# Minibinder mutations against a Bacillota beta-lactamase-fold protein

The target was a predicted Zn-dependent hydrolase of the beta-lactamase fold, from Bacillota.

Target sequence: MISVNIQSSILISGNVKIYFDPIKMDKKYDADYIFITHSHYDHFSKEDILNIKNDKTVIVCPYDVYDNCLEMGFKESNVFKVKPYEEYNFRVIKFKTVPAYNVSKPFHPKENNWVGYVIEFEGQTYYIAGDTDGLDENLSINVDTAFIPIGGTYTMDALEASEFVNKLKPKAVVPIHYGMVVGDEKDLNKFIENVDSSIKVDVLL

Starting binder: QMSPAERIRRLEELTGAISEALFDMEYNGLLSPDEVREFRRLLPEVAESGEIEKAERLLEIFRRARNR

In silico complex, binder last:
């Protein structure tokens, strides 16, 4: 099962529960894995992480929030700091990291080493892009489902995102990072209209 | 006078603060539909301008809206 509650807050649930950039979370304490793409407030929320973590929760995070994760009470052996182009095998989940940055905008600098994730889980593959422009080096990603920001301003706008998705050619795309602060239904409609018909668009916000 | 790198960092800080405050006000239902539309229109203009003074003014408009 896949759900997106707000912004880029994603849950992929199967035999384990995998959260990405959780925000506005109920106190469920049910996370098996938490993946953080970068340190902005809407992707790394300490309060929301605490609402879903338990004593066994594994968190994967960029270097700039690693110490914050240790301070939050994660066991050190369950905290994995990452930068682009790394690979891990947690048996249930295999993943690699890819870059996530803006080419011309200052909000997500390449030097911050922030990441997107390519996940293999229960026979399916997922790309969680994070806050990024459509990077040429990411066009080699081959996945079943891609989660792509479309909200504009800090990330790709609807047209830029549709162009990237049409080159990326996932089987399905889930538009994210719209409806709060940036982007609305008009941006969603523009995205849908410009994505090639061979790609399934799953609207989960 | 700020260096180009300092200006970029300051702009990022200001636009981040604006965005976080807007997110909070939108989520908690503190803005009218007209205010949401206006603030969402202004935010990209300020962010893309690169002008720190415009970002400072937008943040102040935000604080006033929050405090009424």
């Amino acid at each position: 099962m896949i759900s997106v509650n707000i912004q880029s807050s994603i849950l992929i649930s199967g035999n384990v529960k995998i959260y990405f950039d959780p925000i506005k979370m109920d106190k469920k304490y049910d996370a098996d894995y938490i993946f953080i793409t970068h340190s902005h407030y809407d992707h790394f929320s300490k309060e929301d992480i605490l609402n879903i973590k338990n004593d066994k929760t594994v968190i994967v995070c960029p270097y700039d929030v690693y110490d914050n994760c240790l301070e939050m009470g994660f066991k050190e052996s369950n905290v994995f700091k990452v930068k682009p182009y790394e690979e891990y095998n947690f048996r249930v989940i295999k993943f690699k990291t890819v870059p996530a940055y803006n080419v011309s905008k200052p909000f997500h600098p390449k030097e911050n080493n922030w990441v997107g994730y390519v996940i293999e889980f229960e026979g399916q593959t997922y790309y969680i892009a994070g806050d990024t422009d459509g990077l040429d080096e990411n066009l080699s990603i081959n996945v079943d489902t891609a989660f792509i920001p479309i909200g504009g301003t800090y990330t790709m706008d609807a047209l830029e995102a549709s162009e990237f998705v049409n080159k990326l050619k996932p089987k399905a795309v889930v538009p994210i990072h719209y409806g709060m602060v940036v982007g609305d239904e008009k941006d969603l409609n523009k995205f849908i209209e410009n994505v090639d018909s061979s790609i399934k668009v799953d609207v989960l916000l | 006078q700020m260096s180009p790198a300092e200006r970029i960092r300051r702009l990022e800080e200001l636009t981040g603060a604006i965005s976080e405050a807007l997110f909070d006000m939108e989520y908690n239902g503190l803005l009218s539909p007209d205010e949401v539309r206006e603030f969402r229109r202004l935010l990209p203009e300020v962010a893309e301008s690169g002008e720190i003074e415009k970002a400072e003014r937008l943040l102040e408009i935000f604080r006033r809206a929050r405090n009424r």

All structures and binding effects described here came from computational prediction, not from experiments.

## T15W + L22D

T15W + L22D, both in binder helix 1, was predicted to be strongly deleterious relative to the starting baseline. T15 had rested against target F107, and L22 against target V181, but the candidate could not be placed reliably. Tryptophan may have been too bulky, or aspartate's charge poorly suited to a nonpolar neighbor.

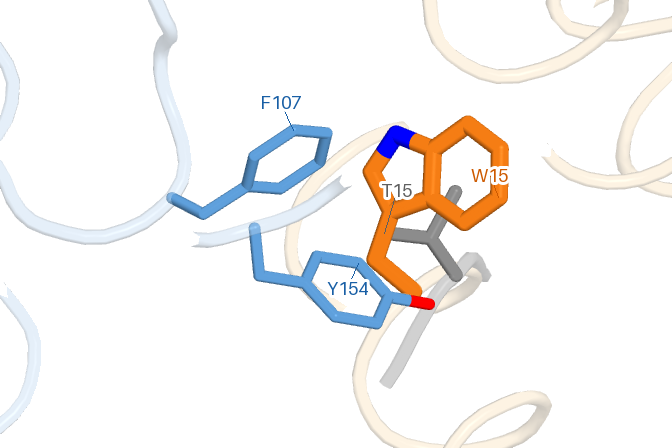
T15W overlaid on the earlier pose, with the old side chain gray, the new one orange, and target F107 and Y154 blue. Here and below, any dashes link polar atoms that lie close in one sampled model; a bond that most other predictions lack is treated as absent in the text.

## I8V + L11I

The helix 1 pair I8V + L11I was predicted to be deleterious. I8 had packed against target P106, which L11 only grazed, and neither replacement held a steady contact. Binder S19 also lost its hydrogen bonds to target Y41 and Y154, although binder D24 gained a salt bridge to target K24. Reduced reach may have loosened this end of the helix.

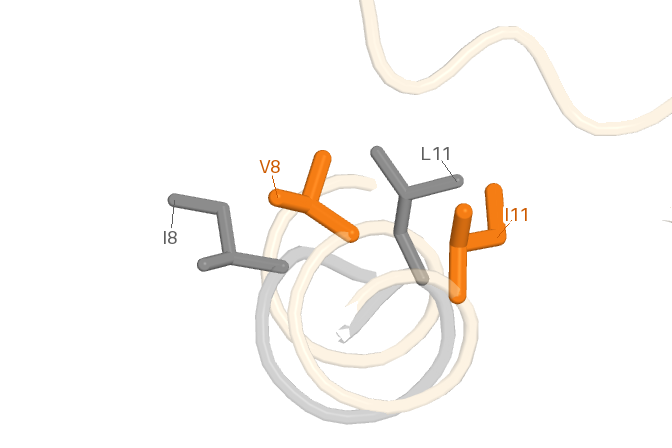
I8V and L11I, with the old binder overlaid on the new pose and no target residue near enough to draw.

## E20V + E26K

A strongly deleterious effect was predicted for E20V + E26K, which left the binding mode uncertain. In helix 1, E20 had lain against target Y41, while E26 contacted target M180 and hydrogen-bonded to the V181 backbone. Either valine's low helix propensity or the charge reversal could have disturbed this arrangement.

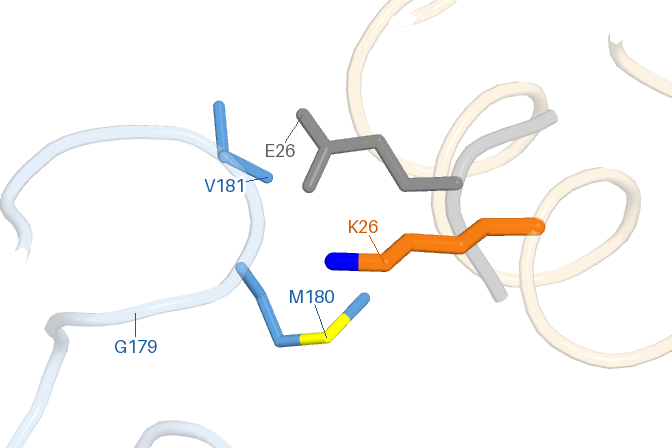
E26K beside target G179, M180 and V181.

## L11F + E26Q

L11F + E26Q was predicted to be strongly beneficial and became the baseline. Where L11 had only brushed target P106, F11 packed against target F107. Q26 kept the contact with target M180 and bonded to its backbone instead of V181's. Binder R40 also gained a bond to that backbone.

Aromatic packing may have helped, as may an amide that can donate hydrogen bonds to backbone carbonyls, which charged glutamate cannot. The two contributions were not separated.

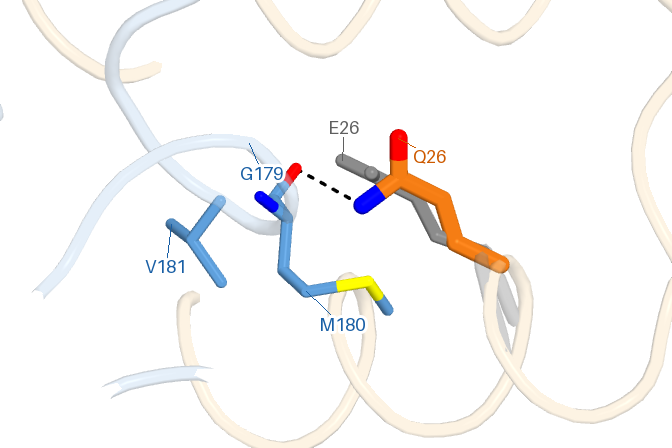
E26Q beside target G179, M180 and V181.

## E20R + L43E

E20R + L43E was predicted to be strongly deleterious, and no dependable complex emerged. Binder E20 had contacted target Y41, and L43, in helix 2, had packed against target Y154 and V181. Burying a carboxylate there was plausibly costly, though the charge reversal at position 20 may also have mattered.

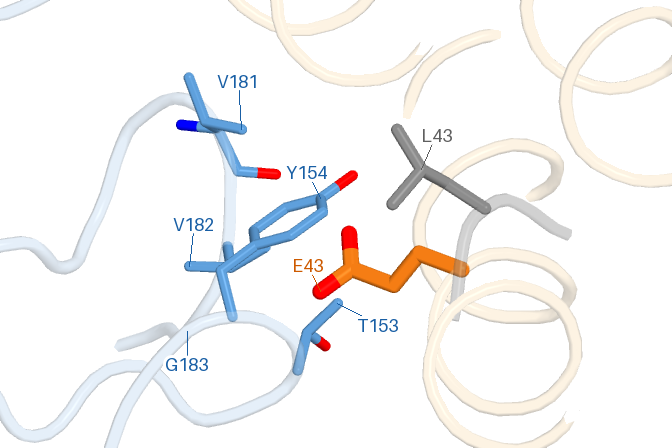
L43E near target T153, Y154 and V181.

## F23M + Q26R

The prediction for F23M + Q26R was deleterious. F23, in helix 1, had nestled among target I6, Q7, I23, K24, Y41, M180 and V181, and methionine no longer reached I6, Q7 or K24. R26 bonded to the target backbone at G179 and M180, but this apparently did not offset the loss of the ring's broad packing.

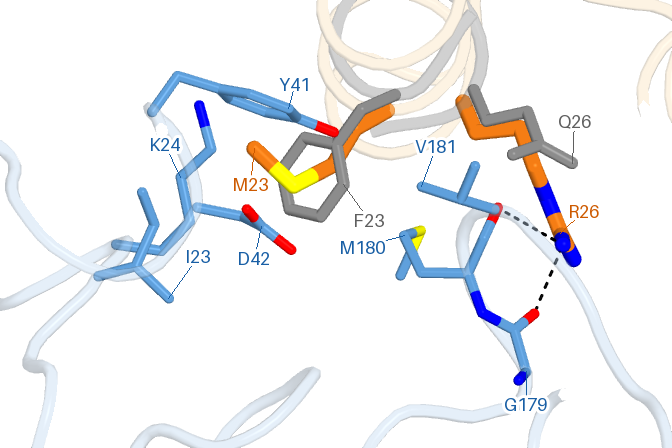
F23M and Q26R with target I23, K24, Y41 and G179 to V181.

## E20Q + R40H

E20Q + R40H came out as strongly deleterious in the prediction, with no trustworthy placement. From helix 2, R40 had hydrogen-bonded to the target backbone at G179, M180 and G183. Histidine, shorter and mostly uncharged, probably could not do the same, although E20Q also removed a charge beside target Y41.

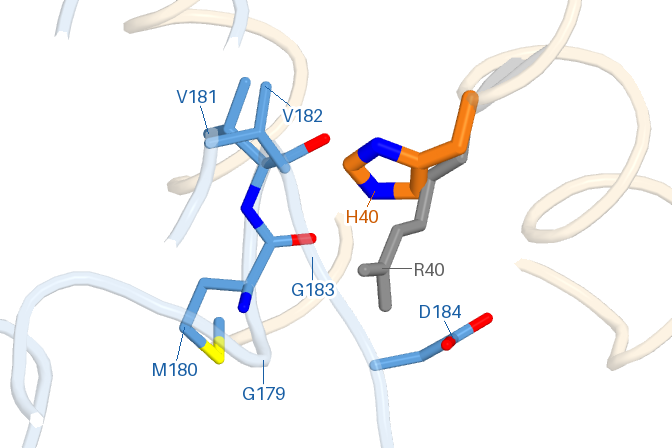
R40H overlaid on the earlier pose, beside target G179 to D184.

## E20L + F23V

E20L + F23V was predicted to be strongly deleterious. Both original residues had touched target Y41, and the candidate's position on the target was unresolved. Valine was likely too small for the space F23 had filled between target I6, I23 and M180, but E20L may have shared the blame.

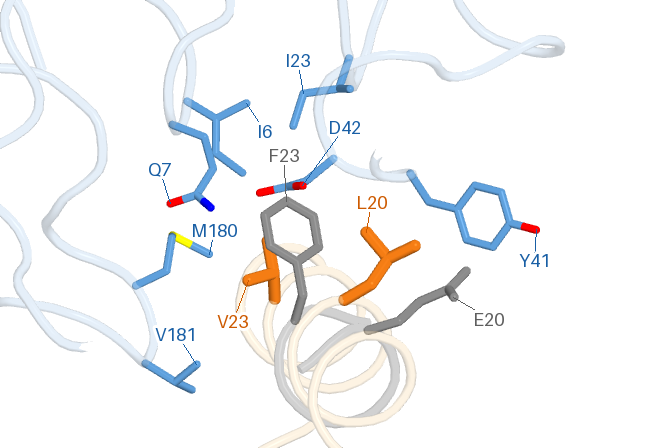
F23V and E20L with target I6, I23, Y41, M180 and V181.

## T15H + P44K

T15H + P44K was predicted to be beneficial, and both mutations were carried forward. H15 retained threonine's contact with target F107 and added packing and a hydrogen bond to target Y154. Binder S19 meanwhile traded its bond to Y154 for one to target Y41. Position 44, in helix 2, only skimmed target T153 before and after. The contacts pointed to histidine's polar ring as a good match for aromatic neighbors, but an effect of replacing proline could not be excluded.

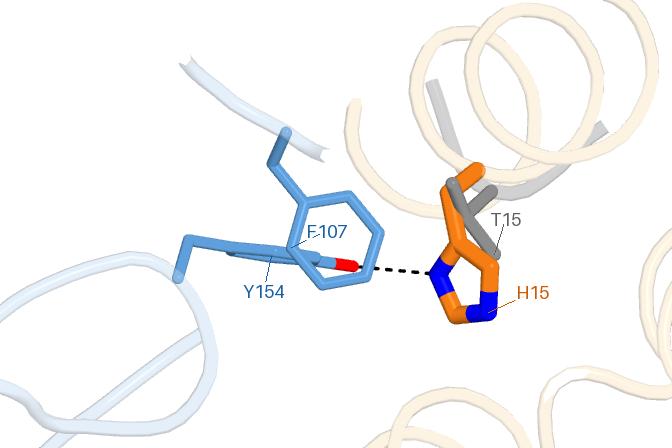
T15H with target F107 and Y154.

## I8L + E12F

In helix 1, I8L + E12F was predicted to be deleterious. L8 packed against target P106, which I8 now hardly reached, and F12 lay against target F107 as E12 had. These contacts did not explain the decline.

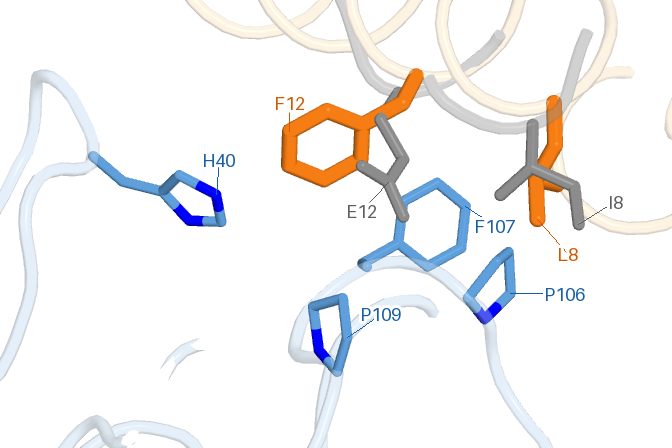
E12F and I8L near target H40, P106, F107 and P109.

## F23Y + Q26S

For F23Y + Q26S, the predicted effect was strongly deleterious, and the complex could not be modelled with confidence. F23 had occupied a largely nonpolar site, while Q26 bonded to the backbone of target G179 and V181. The tyrosine hydroxyl may have been hard to accommodate, and serine may have been too short to reach the loop.

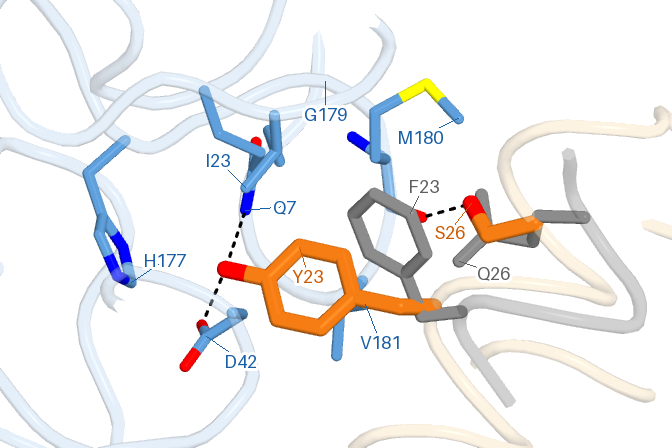
F23Y and Q26S with target Q7, I23, D42 and G179 to V181.

## E12V + L43H

E12V + L43H was predicted to be neutral, so the baseline stayed. V12 kept glutamate's contact with target F107 and added P106. L43 had packed against target T153 and Y154, whereas H43 contacted Y154 and V181 and hydrogen-bonded to Y154. Losses elsewhere may have cancelled these gains: binder R40 no longer bonded to target G179, and binder A47 left target F107.

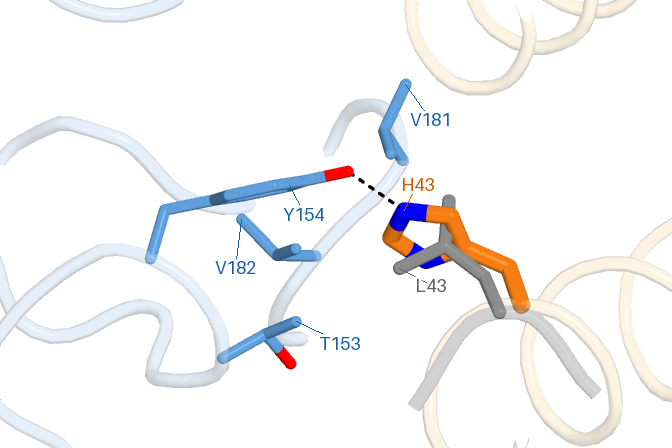
L43H among target T153, Y154, V181 and V182.

## E12V + R40K

E12V + R40K was predicted to be beneficial and became the baseline. V12 again packed against target P106 and F107, a plausible fit for a small hydrophobic residue. K40 preserved arginine's bonds to the target backbone at G179 and G183 and its contact with V181. Valine thus fared better with R40K than with L43H, but neither mutation was tested alone.

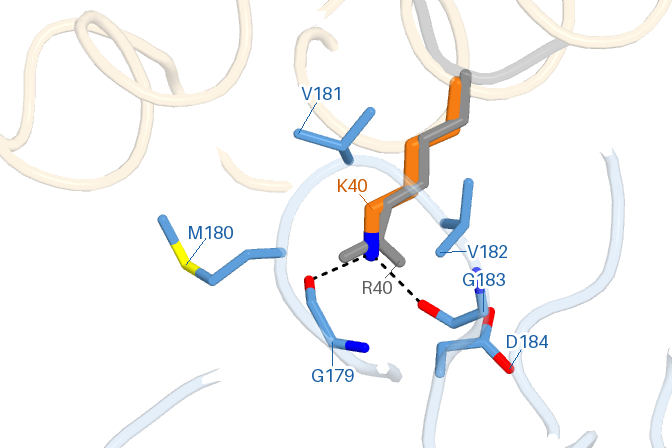
R40K beside target G179 to D184.

## S19Y + L22W

S19Y + L22W was predicted to be strongly deleterious. In helix 1, S19 had sat against target Y41 and Y154 and bonded to Y41. Y19 bonded to target Q7 and D42 instead, while W22 kept leucine's contact with target V181 and added a bond to its backbone. Binder F23 lost target I6 and Q7, and binder V12 lost target F107, suggesting that the added bulk displaced existing packing.

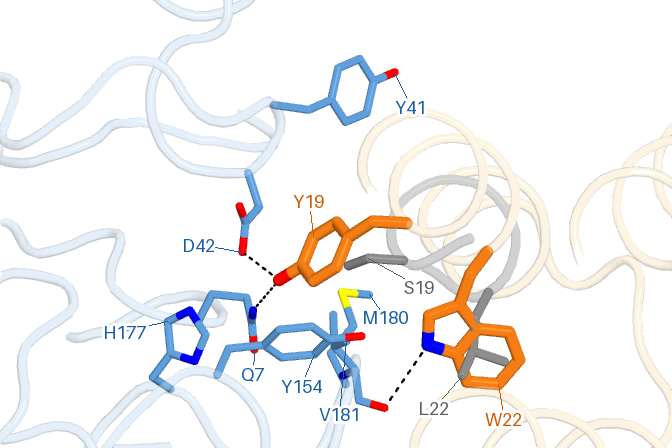
S19Y and L22W with target Q7, Y41, D42, Y154 and V181.

## S19M + F23W

A deleterious effect was predicted for S19M + F23W. M19 kept the backbone hydrogen bond to target Y41 and gained contact with target V181, but lost serine's side-chain bond to Y41. W23 touched the same target residues as F23. The missing hydroxyl or crowding by the larger side chains could have been responsible.

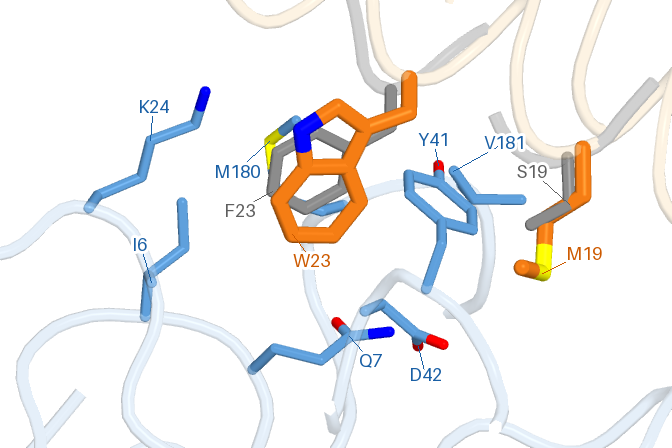
F23W and S19M with target I6, Q7, Y41, M180 and V181.

## G16F + Y27R

G16F + Y27R, in helix 1, was predicted to be strongly deleterious, and the binder shifted on the target. G16 had scarcely met target Y41, whereas F16 packed against target I23, Y41, D42, M180 and V181. R27 lost tyrosine's contacts with target I6 and K24, and binder F11 and H15 both left target F107. The new ring may have competed for the site used by binder F23.

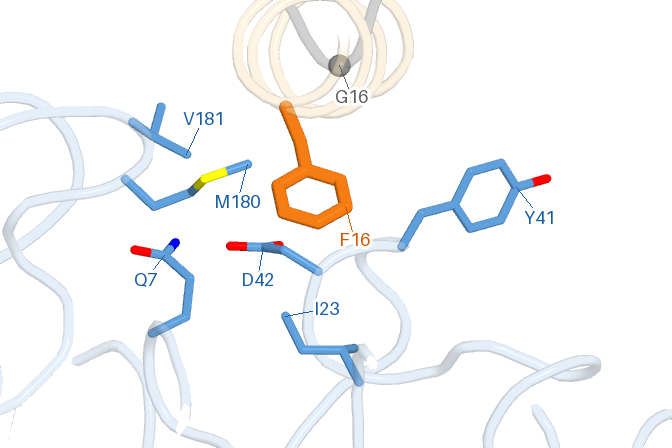
G16F with target I23, Y41, D42, M180 and V181, with the old binder overlaid on the new pose.

## G16S + L22R

G16S + L22R was predicted to be deleterious. S16, like glycine, made only glancing contact with target Y41. R22 exchanged leucine's packing against target V181 for a bond to the M180 backbone, while binder F23 lost target Q7 and I23. Nonpolar packing here seemed more valuable than the added polar bond.

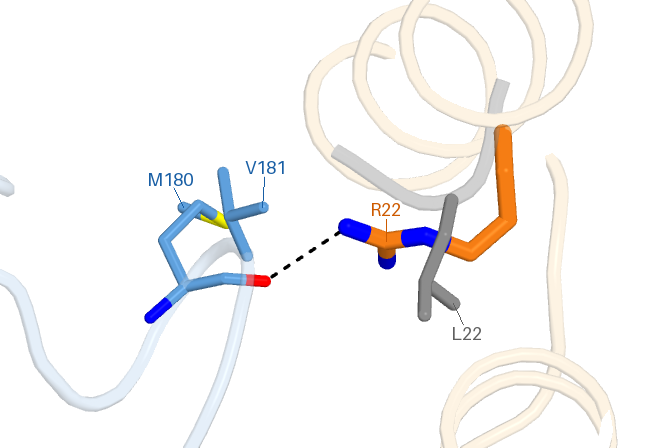
L22R beside target M180 and V181.

## L11F + E12V + T15H + E26Q + R40K + P44K

The best design carried these six mutations, which together were predicted to be strongly beneficial relative to the start. Its interface was modelled with confidence.

Final binder: QMSPAERIRRFVELHGAISEALFDMQYNGLLSPDEVREFKRLLKEVAESGEIEKAERLLEIFRRARNR

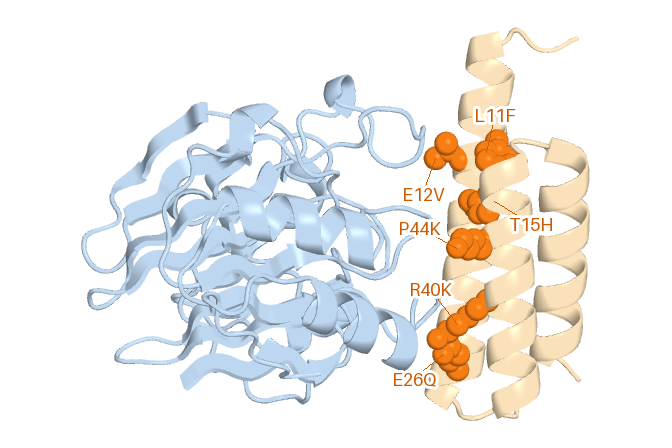
The final complex, with the target pale blue, the binder pale orange and the mutated side chains as orange spheres.

## What the predictions favored

Because mutations came in pairs, preferences at single positions remained inferences. The predictions favored a helix 1 anchored by F23 among target I6, I23, Y41, M180 and V181, flanked by binder L22 and Y27. Further along, aromatic F11 and compact V12 covered the target's P106 and F107 patch, while H15 and small, polar S19 bonded to target Y154 and Y41, respectively. The target backbone from G179 to G183 suited an amide at binder position 26 and a long, positively charged donor at 40. Binder position 43 packed against target Y154 as leucine and appeared to tolerate histidine.

The predictions disfavored replacing binder F23 or E20, placing charge at 22 or an acid at 43, and adding bulk at 16 or 19. New contacts tended not to pay when they cost F23 its packing.